Designing a minibinder against a DUF3750 domain-containing protein

The binder covers a surface of loops, rich in phenylalanine and other hydrophobic residues, with some positive charge alongside. This surface belongs to the target, a DUF3750 domain-containing protein from Candidatus Nomurabacteria.

Target sequence: MLFIVKNVIKKRFINKMENNYQNLIDLNKYQVFLFKSRVTFPFIFAIHPWFVLNKKGELSRWEVIHIKGYKAEEKWGHLYKNLFPLFQGLGFFIFSKKPTFKIKLIGSVEGDLASKMISFIENSPENYKHKYIYHFRGPNSNTFATWIINNFPDSGMKLPWNAFGKNYE

Starting binder, 63 residues in three helices: MSIKEYAKFYSLSYLYKVREEIDMLIEEEKKKLEKDGSGKKALRHLKAAKKLVEKVIEYKKSQ

Predicted starting complex, target first:
């Protein structure tokens, strides 16, 4: 996290599109943002979602993702906190010289609703039951996001048509 | 990403394994379509993903 934050600040004058999402952060608020990017080869038609949480300046990124060759922590399975920079799409690996996929903001909430969502997401290591299985149709990253969204219908968040796994039963 | 870039990054061995995995997913979607009519959109996109993998394999083999 610290290394990546320094790199983001260092590049803020070079890439206006990346800087736009940093401007959404209000250090005096509770905020939840839902982002997406394309999935890497071969499922490039699909998307990967993640949440960015702002707890009055305490920032974190939360997602479920399968990374071949990475052994998930015993307690966390395929669930990760702060694996990637807040506003970085998927690519091949962290520190890859290849560009990552562009990201898009799907939805956001602030205030009391965001505070409740943050607490729910922060408890997901204990409460999310599908963190050890990963499959194209689900359970996967979109299953995790749907689980959160379904518990907070007032968020107005919706996953797009190409979020395969969002309807996993 | 271009076909050439994928070919540079992924080995033939990996590409063959991915193709086999996609074939299994395609078969699963065909069974769903047969059983209850669901899965048509996923099946279409899986077939397109398979074609992409095959293009990358073909490029590597031509080098």
């Amino acid at each position: 996290m610290l290394f990546i934050v320094k790199n983001v600040i260092k590049k803020r004058f070079i890439n206006k599109m990346e800087n736009n999402y940093q401007n959404l952060i209000d250090l005096n608020k509770y905020q939840v943002f839902l982002f997406k990017s394309r999935v890497t080869f071969p499922f490039i038609f699909a998307i990967h979602p993640w949440f960015v949480l702002n707890k009055k300046g305490e920032l974190s990124r939360w997602e479920v993702i399968h990374i071949k060759g990475y052994k998930a922590e015993e307690k966390w399975g395929h669930l990760y906190k702060n694996l990637f920079p807040l506003f970085q799409g998927l690519g091949f690996f962290i520190f890859s010289k290849k560009p990552t996929f562009k990201i898009k903001l799907i939805g956001s909430v602030e205030g009391d609703l965001a505070s409740k969502m943050i607490s729910f997401i922060e408890n997901s290591p204990e409460n999310y039951k599908h963190k050890y299985i990963y499959h194209f149709r689900g359970p996967n990253s979109n299953t995790f996001a749907t689980w959160i969204i379904n518990n907070f219908p007032d968020s107005g968040m919706k996953l797009p048509w190409n979020a395969f796994g969002k309807n996993y039963e | 990403m271009s076909i050439k870039e994928y070919a540079k990054f992924y080995s033939l061995s990996y590409l063959y394994k991915v193709r086999e995995e996609i074939d299994m997913l395609i078969e699963e979607e065909k069974k769903k379509l047969e059983k209850d009519g669901s899965g048509k959109k996923a099946l279409r996109h899986l077939k397109a993903a398979k074609k992409l993998v095959e293009k990358v394999i073909e490029y590597k083999k031509s080098q």

All structures and outcomes here are computed rather than measured, with each substitution's effect inferred from how a structure prediction model rates the interface. Each round alters the working design, meaning the best so far. Residues belong to the binder unless marked as the target's.

Problem 1. Phe9 rests on target Phe93, and Glu29 forms a salt bridge with target Arg137. What follows from Phe9 to Gln with Glu29 to Lys?

Solution. Computed binding goes down, and both are dropped. Gln9 hydrogen-bonds to the backbone of target Lys68, while Lys29 finds no lasting partner and Glu21 pairs with target Arg137 instead. Lost aromatic packing or the charge reversal could be responsible.

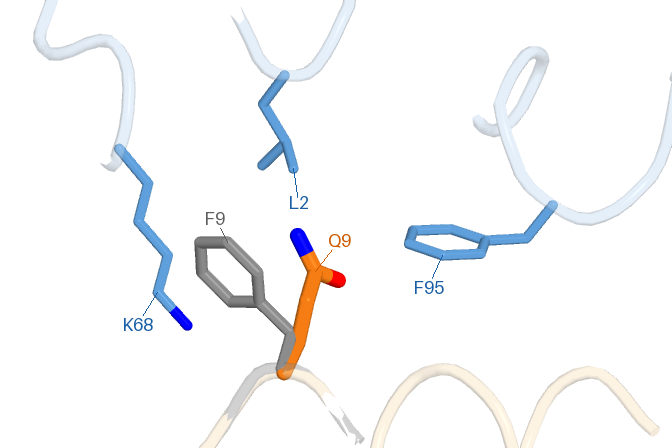
Phe9 to Gln, with the old side chain gray, the new one orange, and target Leu2, Lys68 and Phe95 blue. These views use one predicted model apiece and draw its polar contacts as dashes; the text follows the consensus of the predictions, so the two can differ.

Problem 2. Tyr10, in a loop, and Leu52, in helix 3, both touch target Phe41. How does Tyr10 to Trp with Leu52 to Gly fare?

Solution. The predicted effect is negative, so the working design stands. The binder cannot be placed reliably, leaving no contacts to explain the result.

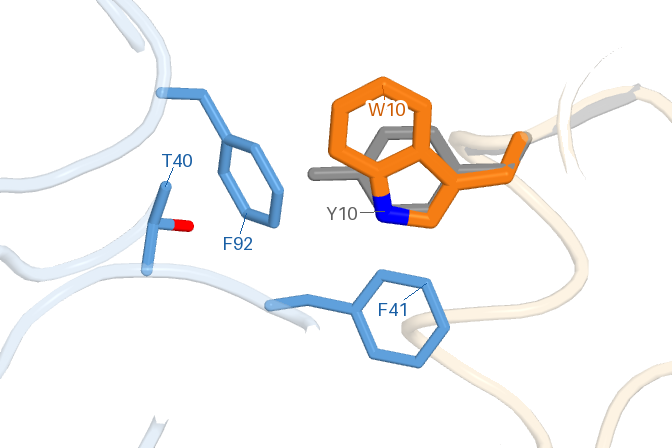
Tyr10 to Trp, with target Thr40, Phe41 and Phe92.

Problem 3. Like Tyr10, Leu15 in helix 2 lies against target Phe41. What about Tyr10 to Arg with Leu15 to Gly?

Solution. Computed binding goes down sharply, and neither is kept. The binder's placement is again uncertain. Removing two hydrophobic partners of one ring may be costly, and glycine may also loosen the helix.

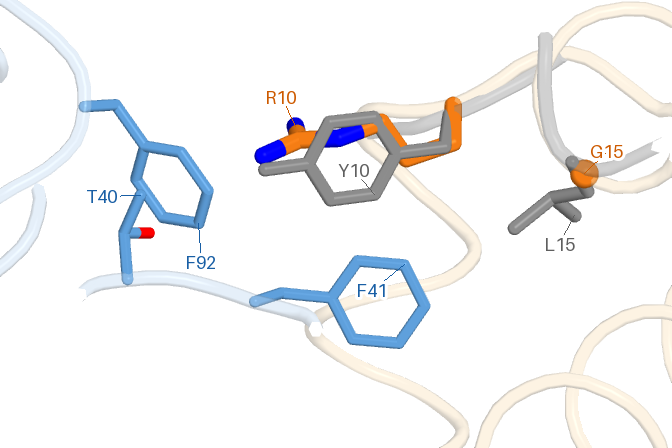
Tyr10 to Arg and Leu15 to Gly, with target Thr40, Phe41 and Phe92.

Problem 4. Leu15 and Val56 meet target Phe41 from helices 2 and 3. What do Leu15 to Ile and Val56 to Ile do?

Solution. Their predicted effect is negative, and they are discarded. Both isoleucines reach the ring, but Val53 loses target Pro42, suggesting that shape matters as well as hydrophobicity.

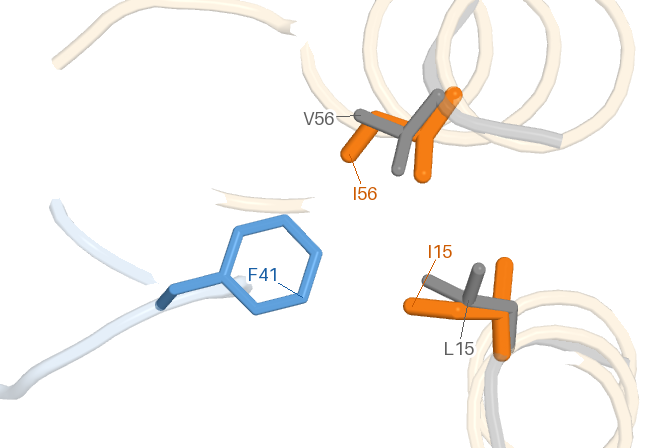
Leu15 to Ile and Val56 to Ile, with target Phe41.

Problem 5. In helix 2, Val18 touches target Pro42, and Ile22 touches target Pro42 and Phe43. What comes of Val18 to Gln with Ile22 to Val?

Solution. Computed binding goes up, and both enter the working design. Gln18 retains target Pro42, while Val22 keeps only target Phe43, which Glu21 now also meets. The helix may settle better against this loop, though neither substitution can be credited alone.

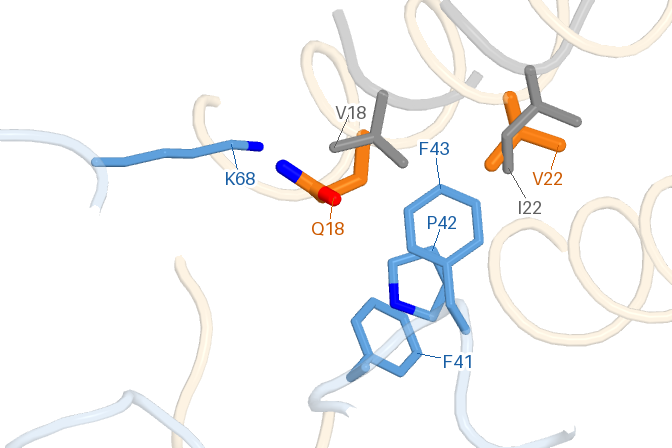
Ile22 to Val and Val18 to Gln, with target Phe41, Pro42 and Phe43.

Problem 6. Glu58 in helix 3 has no consistent contact with the target. What does Glu58 to Asp change?

Solution. Computed binding stays about level, and Glu58 remains. Aspartate has no regular partner either, as expected for a position outside the interface.

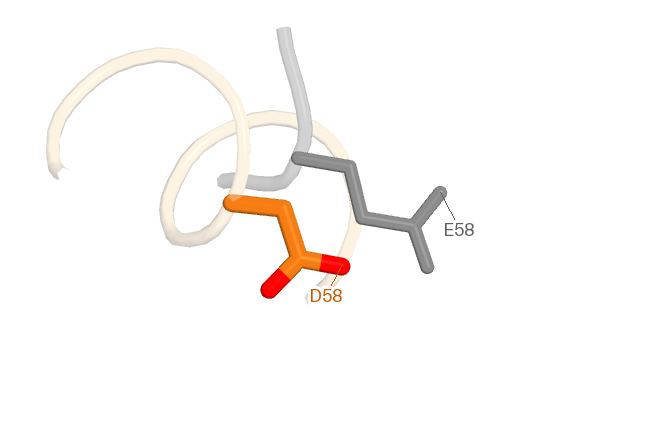
Glu58 to Asp, with no target residue near enough to draw.

Problem 7. Leu52 sits against target Phe41. What is the effect of Leu52 to Asn?

Solution. The predicted effect is strongly negative, so leucine stays. Asn52 touches target Phe41 and Pro42 and hydrogen-bonds to the proline's backbone. The binder shifts, bringing Leu25 and Glu28 to target Arg137 and taking Leu15 off target Phe41. The new polar contacts apparently cannot repay the disturbed packing.

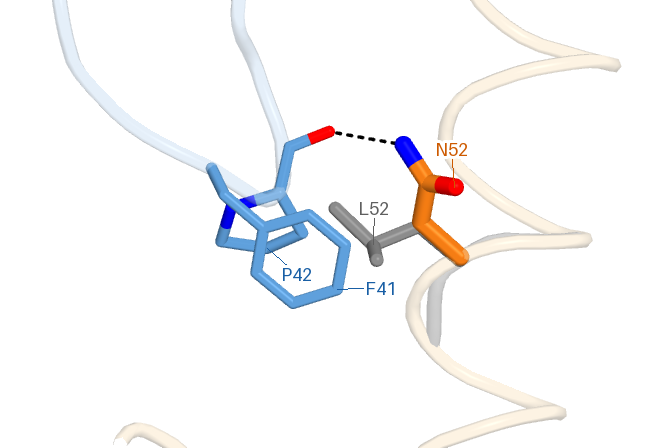
Leu52 to Asn, with target Phe41 and Pro42.

Problem 8. In helix 3, Ala42 contacts target Phe164, and Val53 contacts target Phe41 and Pro42. How does Ala42 to Met with Val53 to Asn compare?

Solution. The predicted effect is roughly neutral, and neither is adopted. Met42 adds target Phe45 and Phe136, but Asn53 loses target Pro42 and Leu46 loses target Phe136. Gains and losses may cancel.

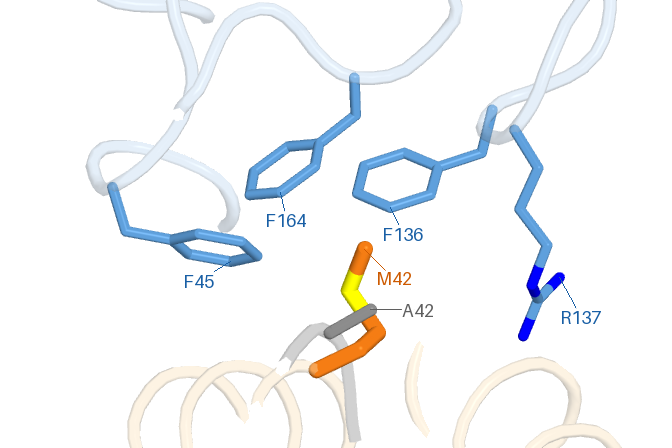
Ala42 to Met, with target Phe45, Phe136 and Phe164.

Problem 9. Val56 borders target Phe41. What happens with Val56 to Ile alone?

Solution. Computed binding goes down, and valine is retained. Ile56 still meets the ring, and target Pro42 gains Val22 but loses Val53, the same loss as in round 4. The extra bulk probably nudges helix 3 out of position.

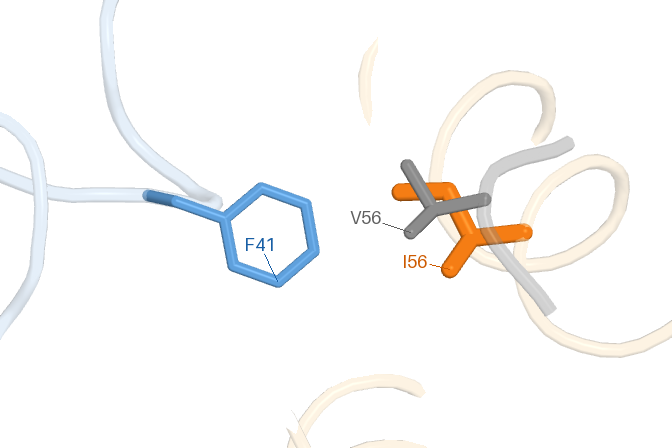
Val56 to Ile, beside target Phe41.

Problem 10. Leu52 leans on the same target ring, Phe41. How does Leu52 to Ile turn out?

Solution. With a negative predicted effect, it is set aside. Ile52 only grazes target Phe41, perhaps because branching nearer the backbone reduces its reach.

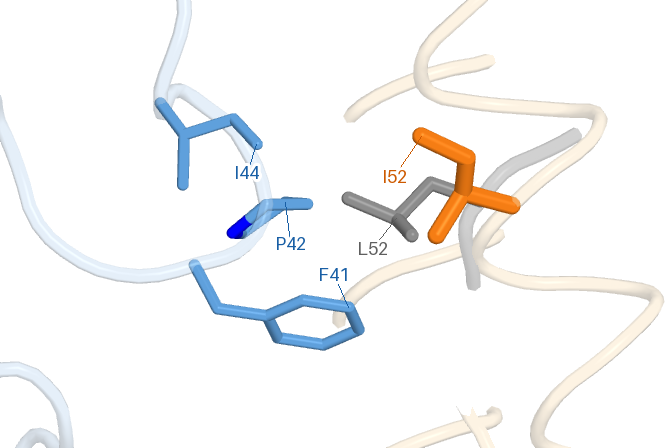
Leu52 to Ile, with target Phe41, Pro42 and Ile44.

Problem 11. Leu25 in helix 2 touches target Phe43 and Phe136. What does Leu25 to Trp bring?

Solution. Computed binding hardly moves, so Leu25 stays. Trp25 keeps both partners and adds target His135. There seems to be room for the larger ring, but no advantage in it.

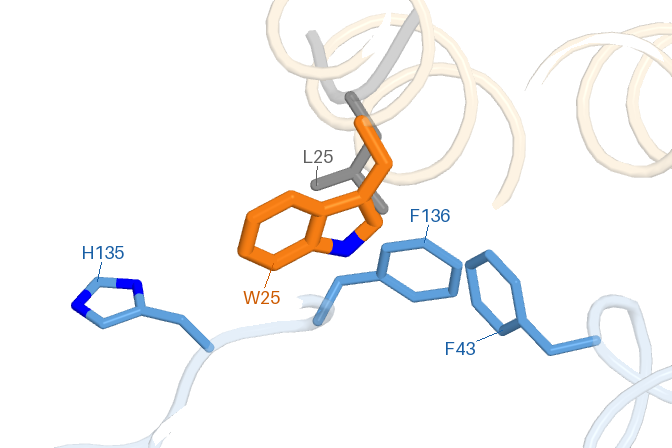
Leu25 to Trp, with target Phe43, His135 and Phe136.

Problem 12. In helix 2, Tyr14 touches target Phe93, and Lys32 lies against the similarly charged target Arg137. What follows from Tyr14 to Ile with Lys32 to Ile?

Solution. The predicted effect is positive, and both are carried forward. Ile14 has no stable target partner, while Ile32 rests on target Arg137. Met1, Gln18 and Val22 gain target Pro99, Phe41 and Pro42, respectively. Relief of charge repulsion is plausible, but this round does not separate the substitutions.

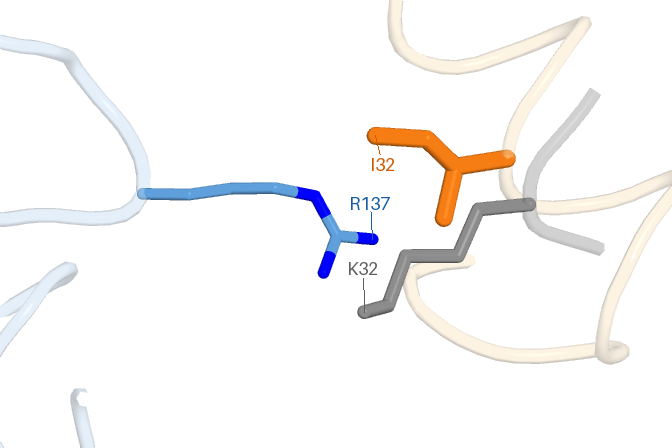
Lys32 to Ile, beside target Arg137.

Problem 13. Tyr6 in helix 1 contacts target Phe41 and Phe92, while Leu46 in helix 3 contacts target Phe43, Phe45 and Phe136. What about Tyr6 to Leu with Leu46 to Phe?

Solution. Computed binding goes down, and the pair is dropped. Leu6 keeps both partners, whereas Phe46 trades target Phe43 for target Phe164. Glu28 gains a salt bridge to target Arg137 as Glu21 loses one to target Lys68. These mixed changes reveal no clear cause.

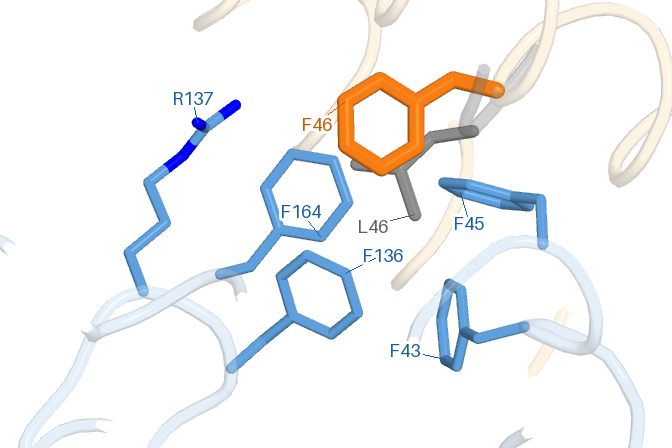
Leu46 to Phe, with target Phe43, Phe45, Phe136 and Phe164.

Problem 14. Glu5 in helix 1 just brushes target Phe92, and Leu52 now touches target Phe41 and Ile44. How does Glu5 to Phe with Leu52 to Lys fare?

Solution. Computed binding is essentially unchanged, and neither is kept. Phe5 settles on target Phe92. Lys52 holds target Phe41, presumably through its long carbon chain, but loses target Ile44, and Leu15 leaves target Phe41. A gain at one position could mask a loss at the other.

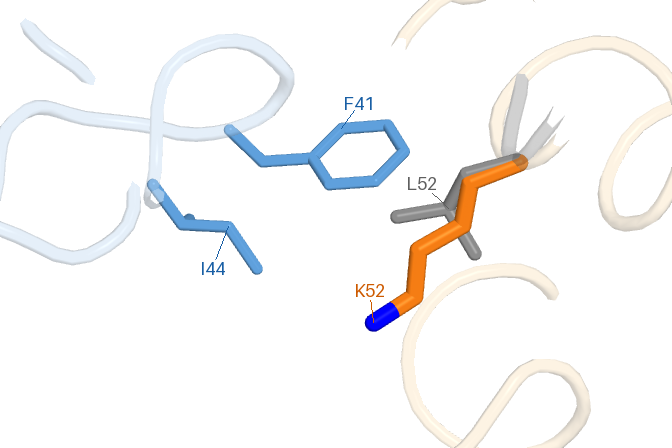
Leu52 to Lys, with target Phe41 and Ile44.

Problem 15. Glu21 in helix 2 touches target Phe43 and pairs with target Lys68, while Val56 adjoins target Phe41. What results from Glu21 to Arg with Val56 to Leu?

Solution. A large negative predicted effect rules the pair out. Both new residues keep their rings, but the salt bridge is gone. Positive charge near target Lys68, crowding at position 56, or both may be to blame.

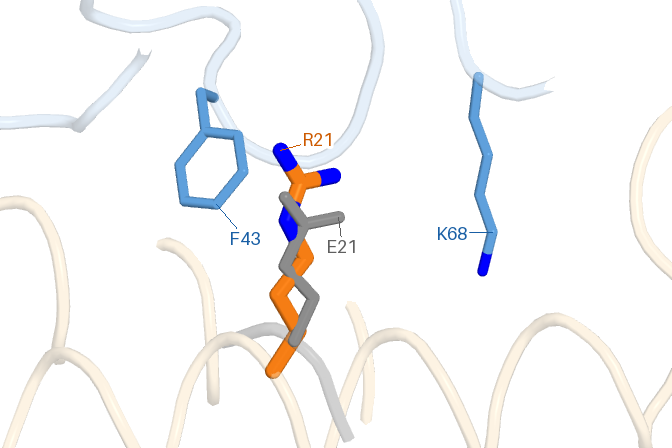
Glu21 to Arg, with target Phe43 and Lys68.

Problem 16. His45 in helix 3 lies against target Phe45 and Trp161. What does His45 to Gly do?

Solution. Computed binding goes up, and glycine joins the working design. Gly45 scarcely reaches target Phe45. Elsewhere, Met1 and Tyr6 gain target Phe93, and Tyr10 hydrogen-bonds to the backbone of target Ile94, while some contacts with target Phe92 and Pro99 lapse. Removing the side chain may let the binder reseat itself.

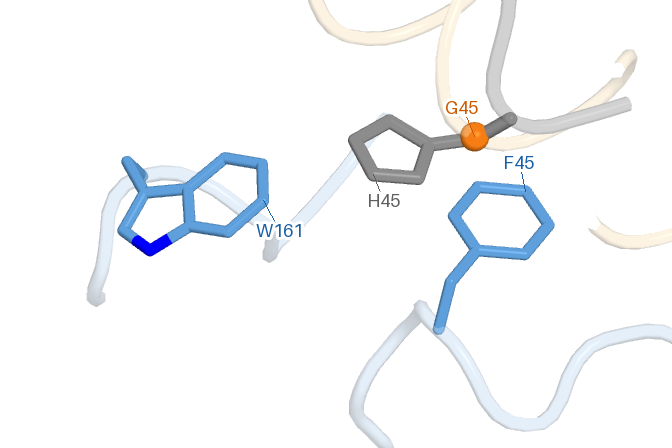
His45 to Gly, with target Phe45 and Trp161.

The best design combines Tyr14 to Ile, Val18 to Gln, Ile22 to Val, Lys32 to Ile and His45 to Gly. Its computed binding is far above that of the start, and its interface is predicted with confidence.

Final sequence: MSIKEYAKFYSLSILYKQREEVDMLIEEEKKILEKDGSGKKALRGLKAAKKLVEKVIEYKKSQ

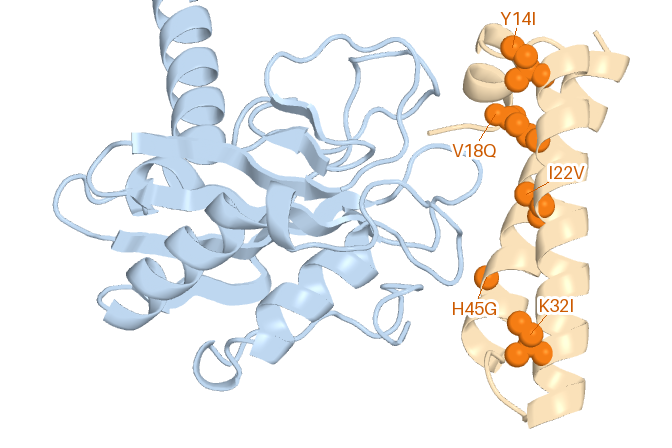
The final complex, with the target pale blue, the binder pale orange and the substituted side chains as orange spheres.

The predictions favor closely fitted hydrophobic packing around target Phe41, supplied by aromatic Tyr6 and Tyr10 and aliphatic Leu15, Leu52, Val53 and Val56, with Gln18 alongside. Nonpolar Val22, Leu25, Ala42, Leu46 and Ala49 cover target Pro42, Phe43, Phe45, Phe136 and Phe164, while Met1 and the aromatics at 6, 9 and 10 meet target Phe93. Near the target's positive charges, the predictions favor glutamates at 21 and 29 and an uncharged residue at 32, though this evidence comes from paired substitutions.

Single substitutions point to glycine over histidine at 45, leucine over isoleucine or asparagine at 52, and valine over isoleucine at 56. The predictions argue against stripping or crowding the side chains around target Phe41, and give no reason to add bulk merely to gain contacts.